# Substitutions in a minibinder against a gammaproteobacterial acetyltransferase

Target acetyltransferase, possibly a single domain of the protein: MHNLKNYLRYLFVFFWNSFFCHFPSYTLRYILLKYVYRANLGRCTIHRGVRFFSPWKLHVGDGTNIQYGCFLDCRGGLIIGDNVDITLGVRILSQYHDIDSPNYETKSAIVSIENYSIIGSYALILPGVQVSEGTVIGAGSVVVSNTKKFSLYAGNPAVLKRSRAPLLSYIPYYKRPFH

Starting minibinder, 65 residues: HIDFKKEIAMAKKQLKKAQKELREKRKSGDASSEELMDYEIAIAILKIMIQFLTALQKYLKKENQ

A model of the two together, with the target as the first chain:
């Protein structure tokens, strides 16, 4: 009985992930995510091909940019702050199966990406990770643990590489035709 | 029995929010005609979703009687 409600939720998310995410208008994608899928969106840009699980558990702050082809698993909750740049093809996971559970138990763990973070192209963020304010994640990195503020992390697993000077201000938010 | 009353109410709430934002965008004059059309399309999709859920709720009530 409760499975019918989940079935309908899966069906609506299927329409997003297969069709609506490719609409060439930023405004149409934004309004649909905000009002049909009930994502909690500030003034942000979400580019074409960004796909989700459970987008009603998503929060995105002001000035944030989410680039082409990202996958955002919000089943465990996903909080993205202000002025974050999530670049091409990033994957963020918030749910996993417990390999030590005899019942293959599903576990969820919230992911947070704090203000002024830059997530390099094709990076993978694992469940439960807190990416602290001003963190830069190198392209292709696998982030398995929390990061320090204003620091560069890279690799698989991602490790601290150096510090980053604190930000004064910038706004990653941008629009391009047909993106 | 299955009840979509909360889902329909939430969708109607989202519809009212989207319609309010469209009115504000028209009043301000800052939005392009393309942006205004995008609001109209999204509102139409919300209305279709509400109609679908309402029809499904009515059908399910008949099946449980």
């Amino acid at each position: 009985m409760h499975n019918l409600k989940n079935y309908l939720r899966y069906l609506f998310v299927f329409f997003w992930n297969s069709f609506f995410c490719h609409f060439p208008s930023y405004t149409l994608r934004y309004i649909l995510l905000k009002y049909v899928y009930r994502a909690n969106l500030g003034r942000c840009t979400i580019h074409r091909g960004v796909r989700f699980f459970s987008p009603w558990k998503l929060h995105v702050g002001d000035g944030t940019n989410i680039q082409y082809g990202c996958f955002l698993d919000c089943r465990g909750g996903l909080i993205i702050g202000d002025n974050v740049d999530i670049t091409l093809g990033v994957r963020i996971l918030s749910q996993y199966h417990d390999i030590d559970s005899p019942n293959y138990e599903t576990k969820s763990a919230i992911v947070s990406i704090e203000n002024y973070s830059i997530i390099g192209s094709y990076a993978l963020i694992l469940p439960g990770v807190q990416v602290s304010e001003g963190t830069v994640i190198g392209a292709g990195s696998v982030v398995v643990s929390n990061t320090k503020k204003f620091s560069l992390y890279a690799g698989n697993p991602a490790v601290l590489k150096r510090s980053r000077a604190p930000l004064l201000s910038y706004i990653p938010y941008y629009k391009r035709p047909f993106h | 029995h299955i009840d979509f009353k909360k889902e329909i109410a939430m969708a109607k709430k989202q519809l009212k929010k989207a319609q309010k934002e469209l009115r504000e965008k028209r009043k301000s004059g800052d939005a392009s005609s393309e942006e205004l059309m995008d609001y109209e399309i999204a509102i139409a999709i919300l209305k279709i979703m509400i109609q679908f859920l309402t029809a499904l709720q009515k059908y399910l009530k008949k099946e449980n009687q």

The site is mostly helical and largely hydrophobic. Target L4, L8 and F12 form one nonpolar stretch, and L28, I31, L32, Y35 and V36 another, accompanied by the polar S25 and T27 and the basic K5, K34 and R38. The binder meets this surface with an N-terminal loop and two helices. Helix 1 runs past target K5, R38 and Y35, while helix 2 covers much of the nonpolar surface.

All structures and changes in binding described here are computed, not measured. Each mutant is built on, and compared with, the best design so far, called the incumbent.

## D38E

Binder D38, in helix 2, hydrogen-bonds to target S25 and lies against T27 and L28. With glutamate in its place, predicted affinity is lower, and the starting design stays. The mutant cannot be placed reliably on the target, so its contacts are unknown. Since the charge is unchanged, the extra methylene may put the carboxylate where it fits less well.

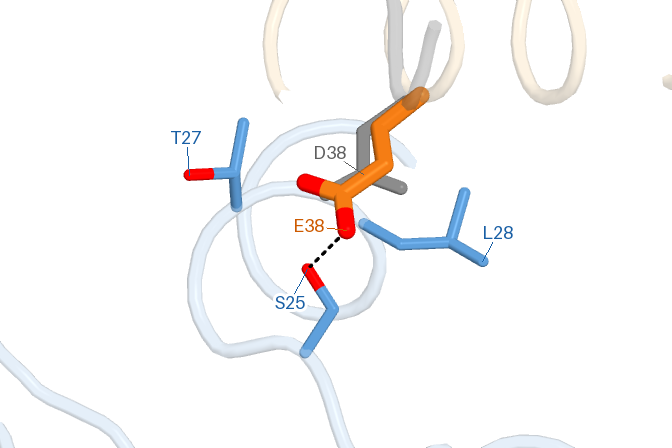
D38E beside target S25, T27 and L28, with the old side chain in gray, the new one in orange and target residues in blue. These views use one predicted model apiece and draw its polar contacts as dashes; only those that persist from model to model count as bonds in the text.

## M49R

Further along helix 2, binder M49 rests on the ring of target F12. The arginine mutant is predicted to bind far worse. No trustworthy model of the complex emerges, but a likely cause is the cost of stripping water from a charged group to press it against a hydrophobic surface.

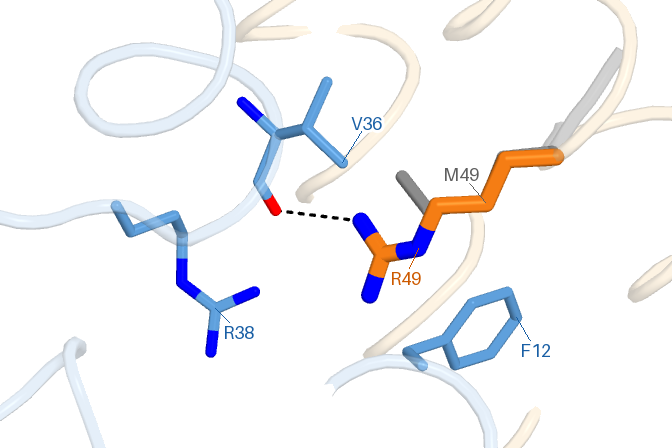
M49R with target F12, V36 and R38.

## A42V

Binder A42, in helix 2, touches target I31 with its lone methyl group. On substitution with valine, computed binding goes up sharply, and this mutant becomes the incumbent.

V42 reaches both I31 and L32 of the target, probably filling hydrophobic space that alanine leaves empty. Other contacts adjust: binder D38 gains a hydrogen bond to the backbone of target L28, while binder I45 leaves target L32 and binder I2 leaves target L4.

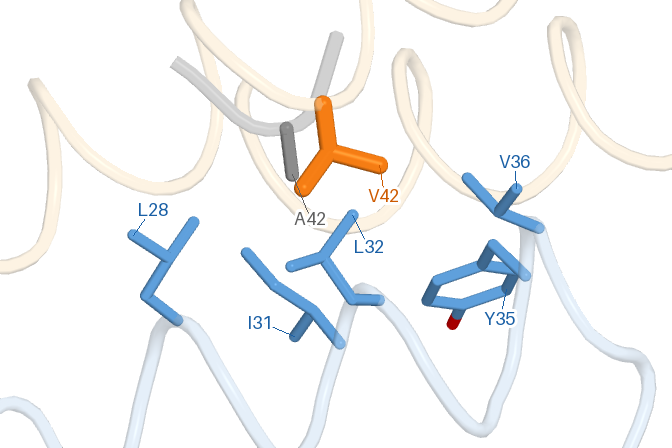
A42V among target L28, I31, L32, Y35 and V36.

## L60V

Near the end of helix 2, binder L60 only grazes target L4. The predicted effect of changing it to valine is strongly negative.

V60 makes no consistent contact with the target, and the binder's N-terminal loop loosens: D3 loses its backbone hydrogen bond to target K5, and F4 comes away from target K5 and L8. Leucine may therefore brace that loop, a role its slight contact with the target would not reveal.

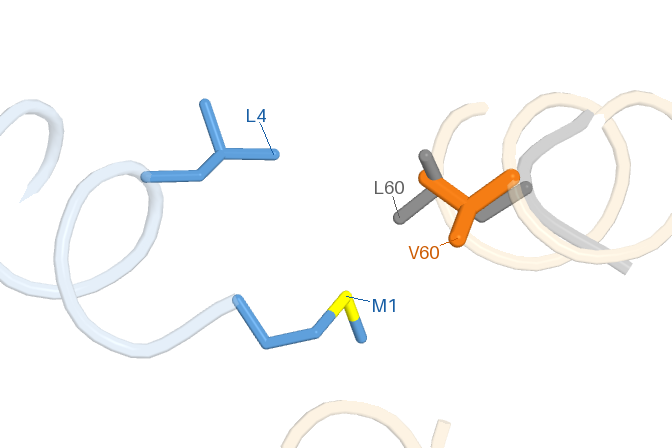
L60V near target M1 and L4.

## E21N + E35D

Binder E21, in helix 1, hydrogen-bonds to target Y35, and binder E35, in helix 2, lies against target T27. Both are shortened, and the first also loses its charge. Predicted affinity is much lower, and the binding geometry is uncertain. The shorter side chains may fail to reach their partners, though their separate effects cannot be told apart.

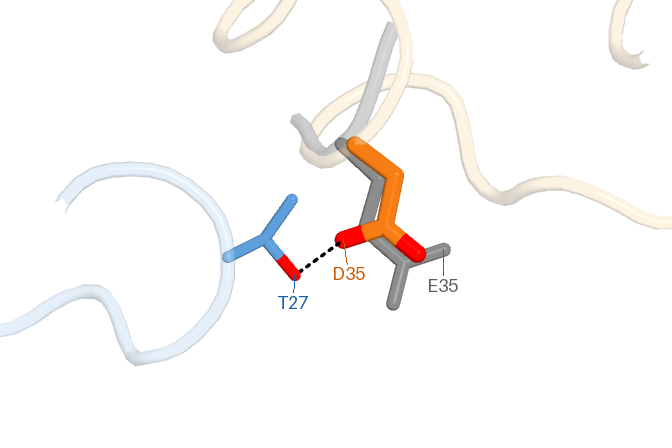
E35D next to target T27.

## Q14E + D38I

In the incumbent, Q14 of helix 1 hydrogen-bonds to the backbone of target K34 and Y35 and leans on Y35 and R38. Binder D38 hydrogen-bonds to target S25 and the L28 backbone, and touches T27 and L28. With glutamate at 14 and isoleucine at 38, computed binding falls steeply.

There is no dependable structure to inspect. Glutamate lacks the amide that lets glutamine donate hydrogen bonds to backbone carbonyls, and an isoleucine side chain forms no hydrogen bonds at all. This mutant alone cannot show which change matters.

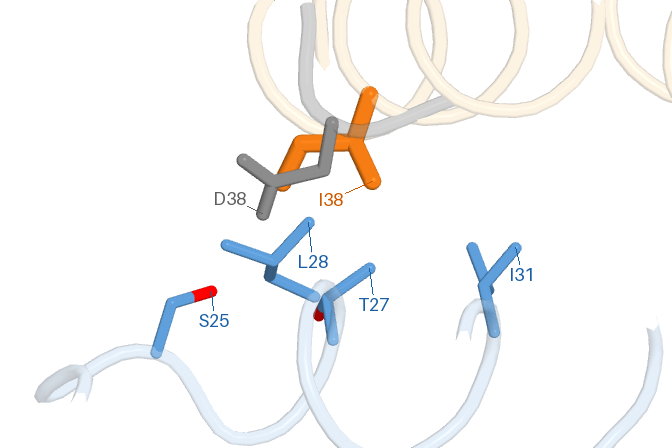
D38I, from Q14E + D38I, with target S25, T27, L28 and I31.

## E35K

This substitution reverses the charge of binder E35, the neighbor of target T27. The mutant is predicted to bind much worse, and its position on the target is unresolved. The target carries many basic residues, so an added positive charge may be unwelcome, but the T27 contact alone does not explain so large a loss.

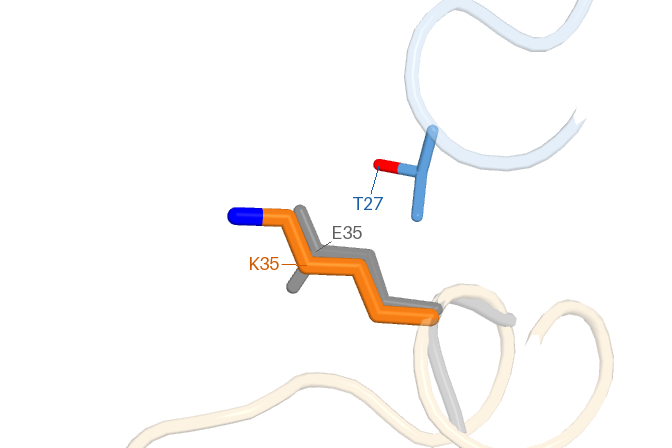
E35K beside target T27.

## Q14M

Methionine replaces binder Q14, whose amide bonds to the backbone of target K34 and Y35 while its side chain lies along Y35 and R38. The predicted effect is negative.

M14 keeps the packing against target Y35 and R38 but loses the hydrogen bonds, and binder I2 regains target L4. Packing alone apparently does not make up for a hydrogen-bond donor here.

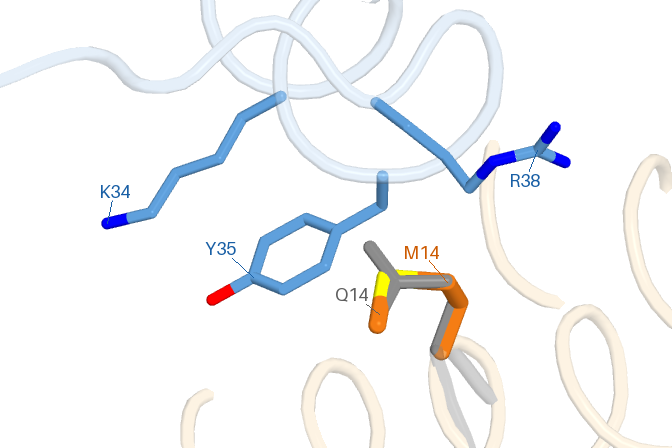
Q14M with target K34, Y35 and R38.

## M10N + K17F

In helix 1, binder M10 contacts target R38, and binder K17 lies across target Y35. When they become asparagine and phenylalanine, predicted affinity is far lower. The new contacts cannot be assigned with confidence. Asparagine offers less nonpolar surface, and a rigid ring may fit poorly where lysine can bend; either or both could be responsible.

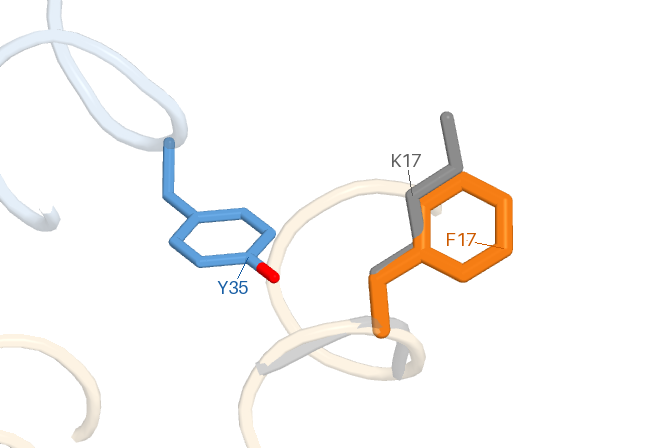
K17F next to target Y35.

## K17M

Here binder K17, on target Y35, changes alone to methionine, which is similarly flexible but uncharged. Computed binding goes down. M17 still rests on the tyrosine, so the contacts do not account for the decline. Lysine's charge may contribute, perhaps through attraction to the aromatic ring or to nearby binder E21.

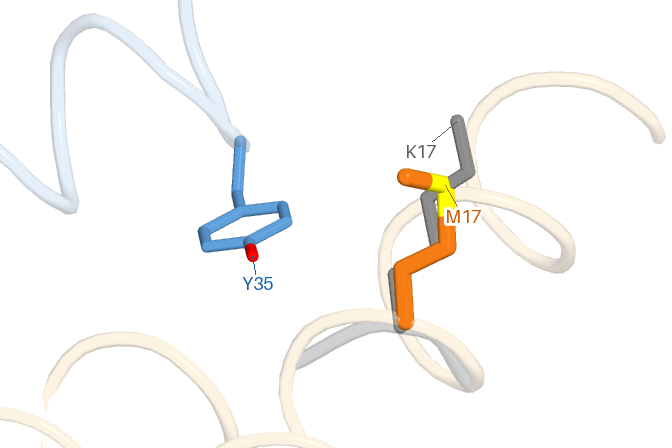
K17M beside target Y35.

## K17Y

Tyrosine at binder position 17 exchanges the lysine chain lying on target Y35 for a ring with a polar tip. The predicted effect is large and negative, and no bound arrangement is convincing. Together with the other mutants at this position, the result suggests that a slender, flexible side chain suits it better than an aromatic one.

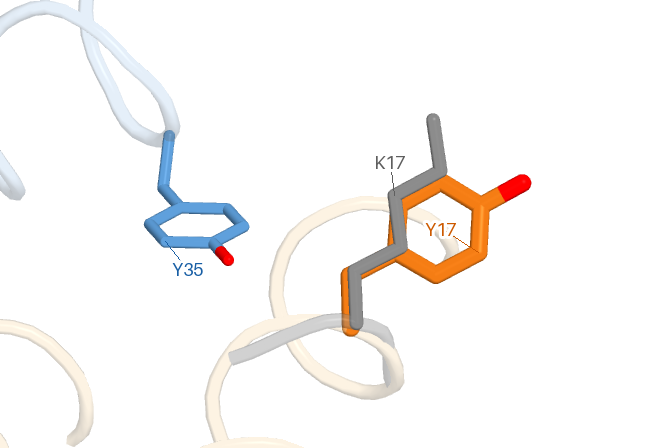
K17Y with target Y35.

## L46V + F52E

In helix 2, binder L46 sits against target Y35 and V36, and binder F52 against target L8. The mutant carrying valine and glutamate at these positions is predicted to bind far worse. Its contacts remain undetermined. Valine shortens one hydrophobic side chain and glutamate puts a charge in place of the other, so both plausibly weaken packing, but neither is tested alone.

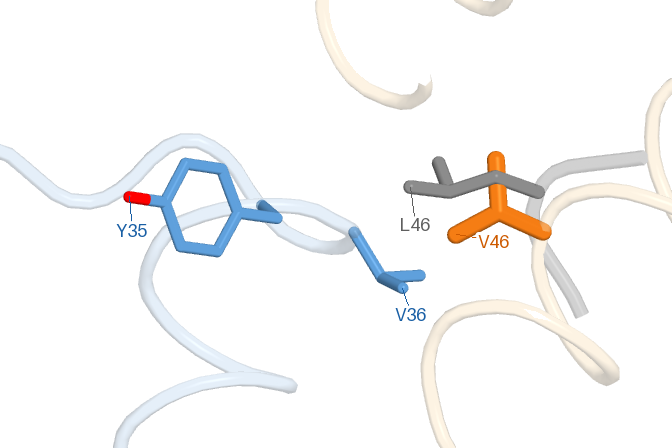
L46V near target Y35 and V36.

## I2Y + A18G

Binder I2, in the loop, touches target M1 and K5, while A18 of helix 1 touches target Y35. With tyrosine at 2 and glycine at 18, predicted affinity is lower.

Y2 hydrogen-bonds to the backbone of target M1 and lies against M1 and L4, whereas G18 scarcely reaches target Y35. The missing methyl group and glycine's tendency to destabilize helices may outweigh any gain in the loop, although the tyrosine could also carry a cost.

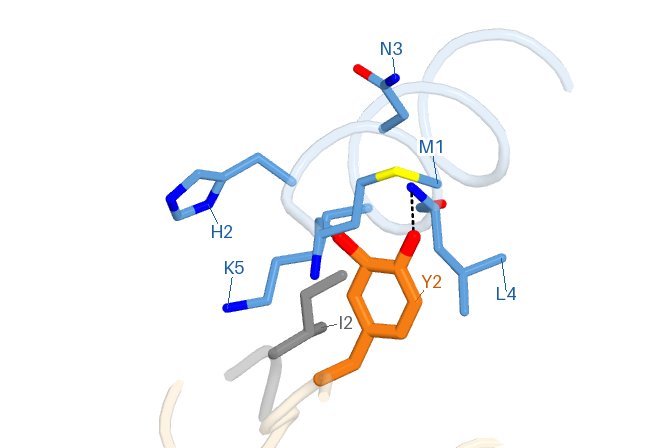
I2Y with target M1, H2, N3, L4 and K5.

## V42I

Binder V42 nestles against target I31 and L32, and isoleucine enlarges it by one carbon. Computed binding goes down sharply, so valine stays. The complex can no longer be modelled with confidence. Since valine outperforms both alanine and isoleucine, the space is probably tight, underfilled by one and overcrowded by the other.

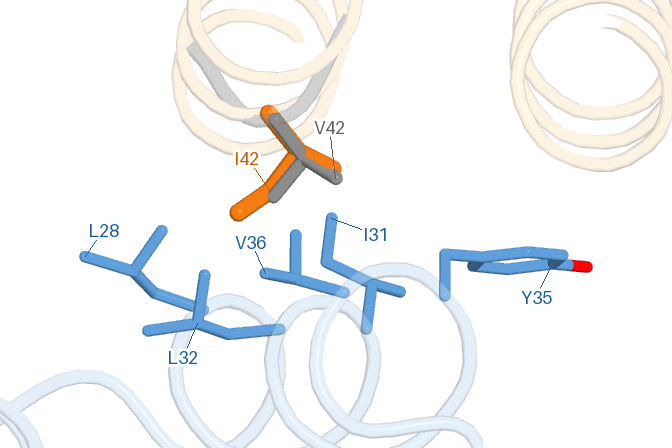
V42I among target L28, I31, L32, Y35 and V36.

## M10I + D38I

Isoleucine replaces both binder M10, which contacts target R38, and binder D38, which hydrogen-bonds to target S25 and the L28 backbone and touches T27 and L28. Predicted affinity is higher, and this mutant becomes the incumbent.

I10 keeps the contact with target R38. I38 gives up the hydrogen bonds but packs against target T27, L28 and now I31, and binder Y39 gains target Y35. Elsewhere, binder Q14 loses its bond to the target K34 backbone, binder E21 its bond to target Y35, and binder I41 its contact with target L28.

Broader hydrophobic contact may repay these losses, though neither substitution can be credited alone. Because D38I is tolerated here, Q14E becomes the likelier cause of the drop with Q14E + D38I.

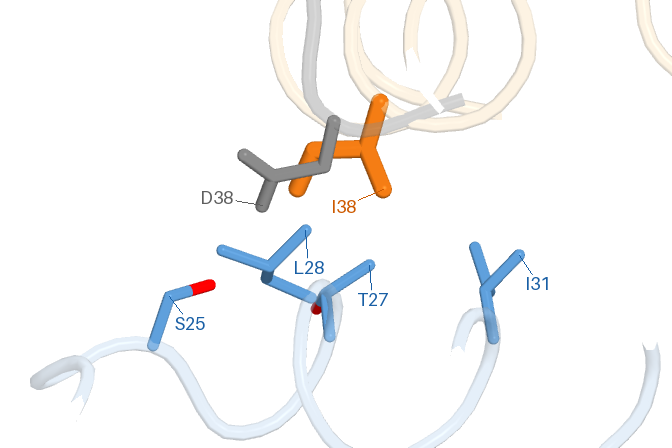
D38I, from M10I + D38I, with target S25, T27, L28 and I31.

## The resulting design

The best design overall carries M10I + D38I + A42V. Its interface is confidently modelled, and it is predicted to bind far better than the starting minibinder.

Final sequence: HIDFKKEIAIAKKQLKKAQKELREKRKSGDASSEELMIYEIVIAILKIMIQFLTALQKYLKKENQ

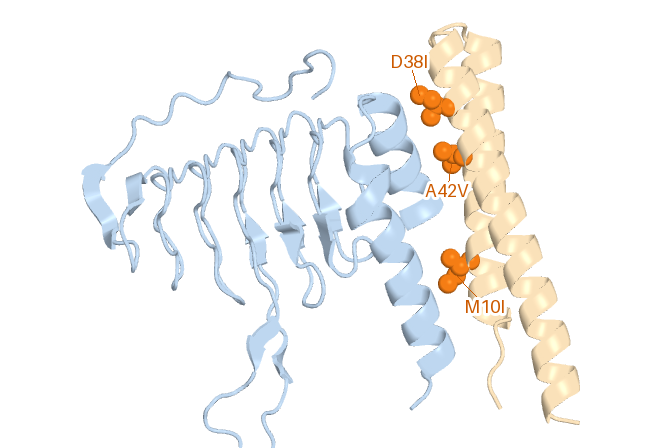
The whole final complex, with the target in pale blue, the binder in pale orange and the side chains from M10I, D38I and A42V as orange spheres.

## What this target wants from a binder

The predictions favor a closely fitted hydrophobic face on helix 2. The clearest preference is for valine at binder position 42, against target I31 and L32. Around it, binder I38 covers target T27, L28 and I31, binder I45 and L46 meet target V36, and binder M49 and F52 meet target F12 and L8, respectively. Isoleucine at 38 is supported only in combination with isoleucine at 10, beside target R38.

On helix 1, the favored side chains gather around target Y35: a hydrogen-bond donor at 14 for its backbone, a flexible lysine at 17 and probably alanine at 18. Toward the ends of helix 2, the predictions favor keeping glutamate at 35 and leucine at 60, which may support the binder loop against target K5 and L8.

The changes to avoid, as computed, are added charge on the hydrophobic face, especially at 49, anything bulkier than valine at 42, an aromatic ring at 17, loss of the amide at 14 and charge reversal at 35.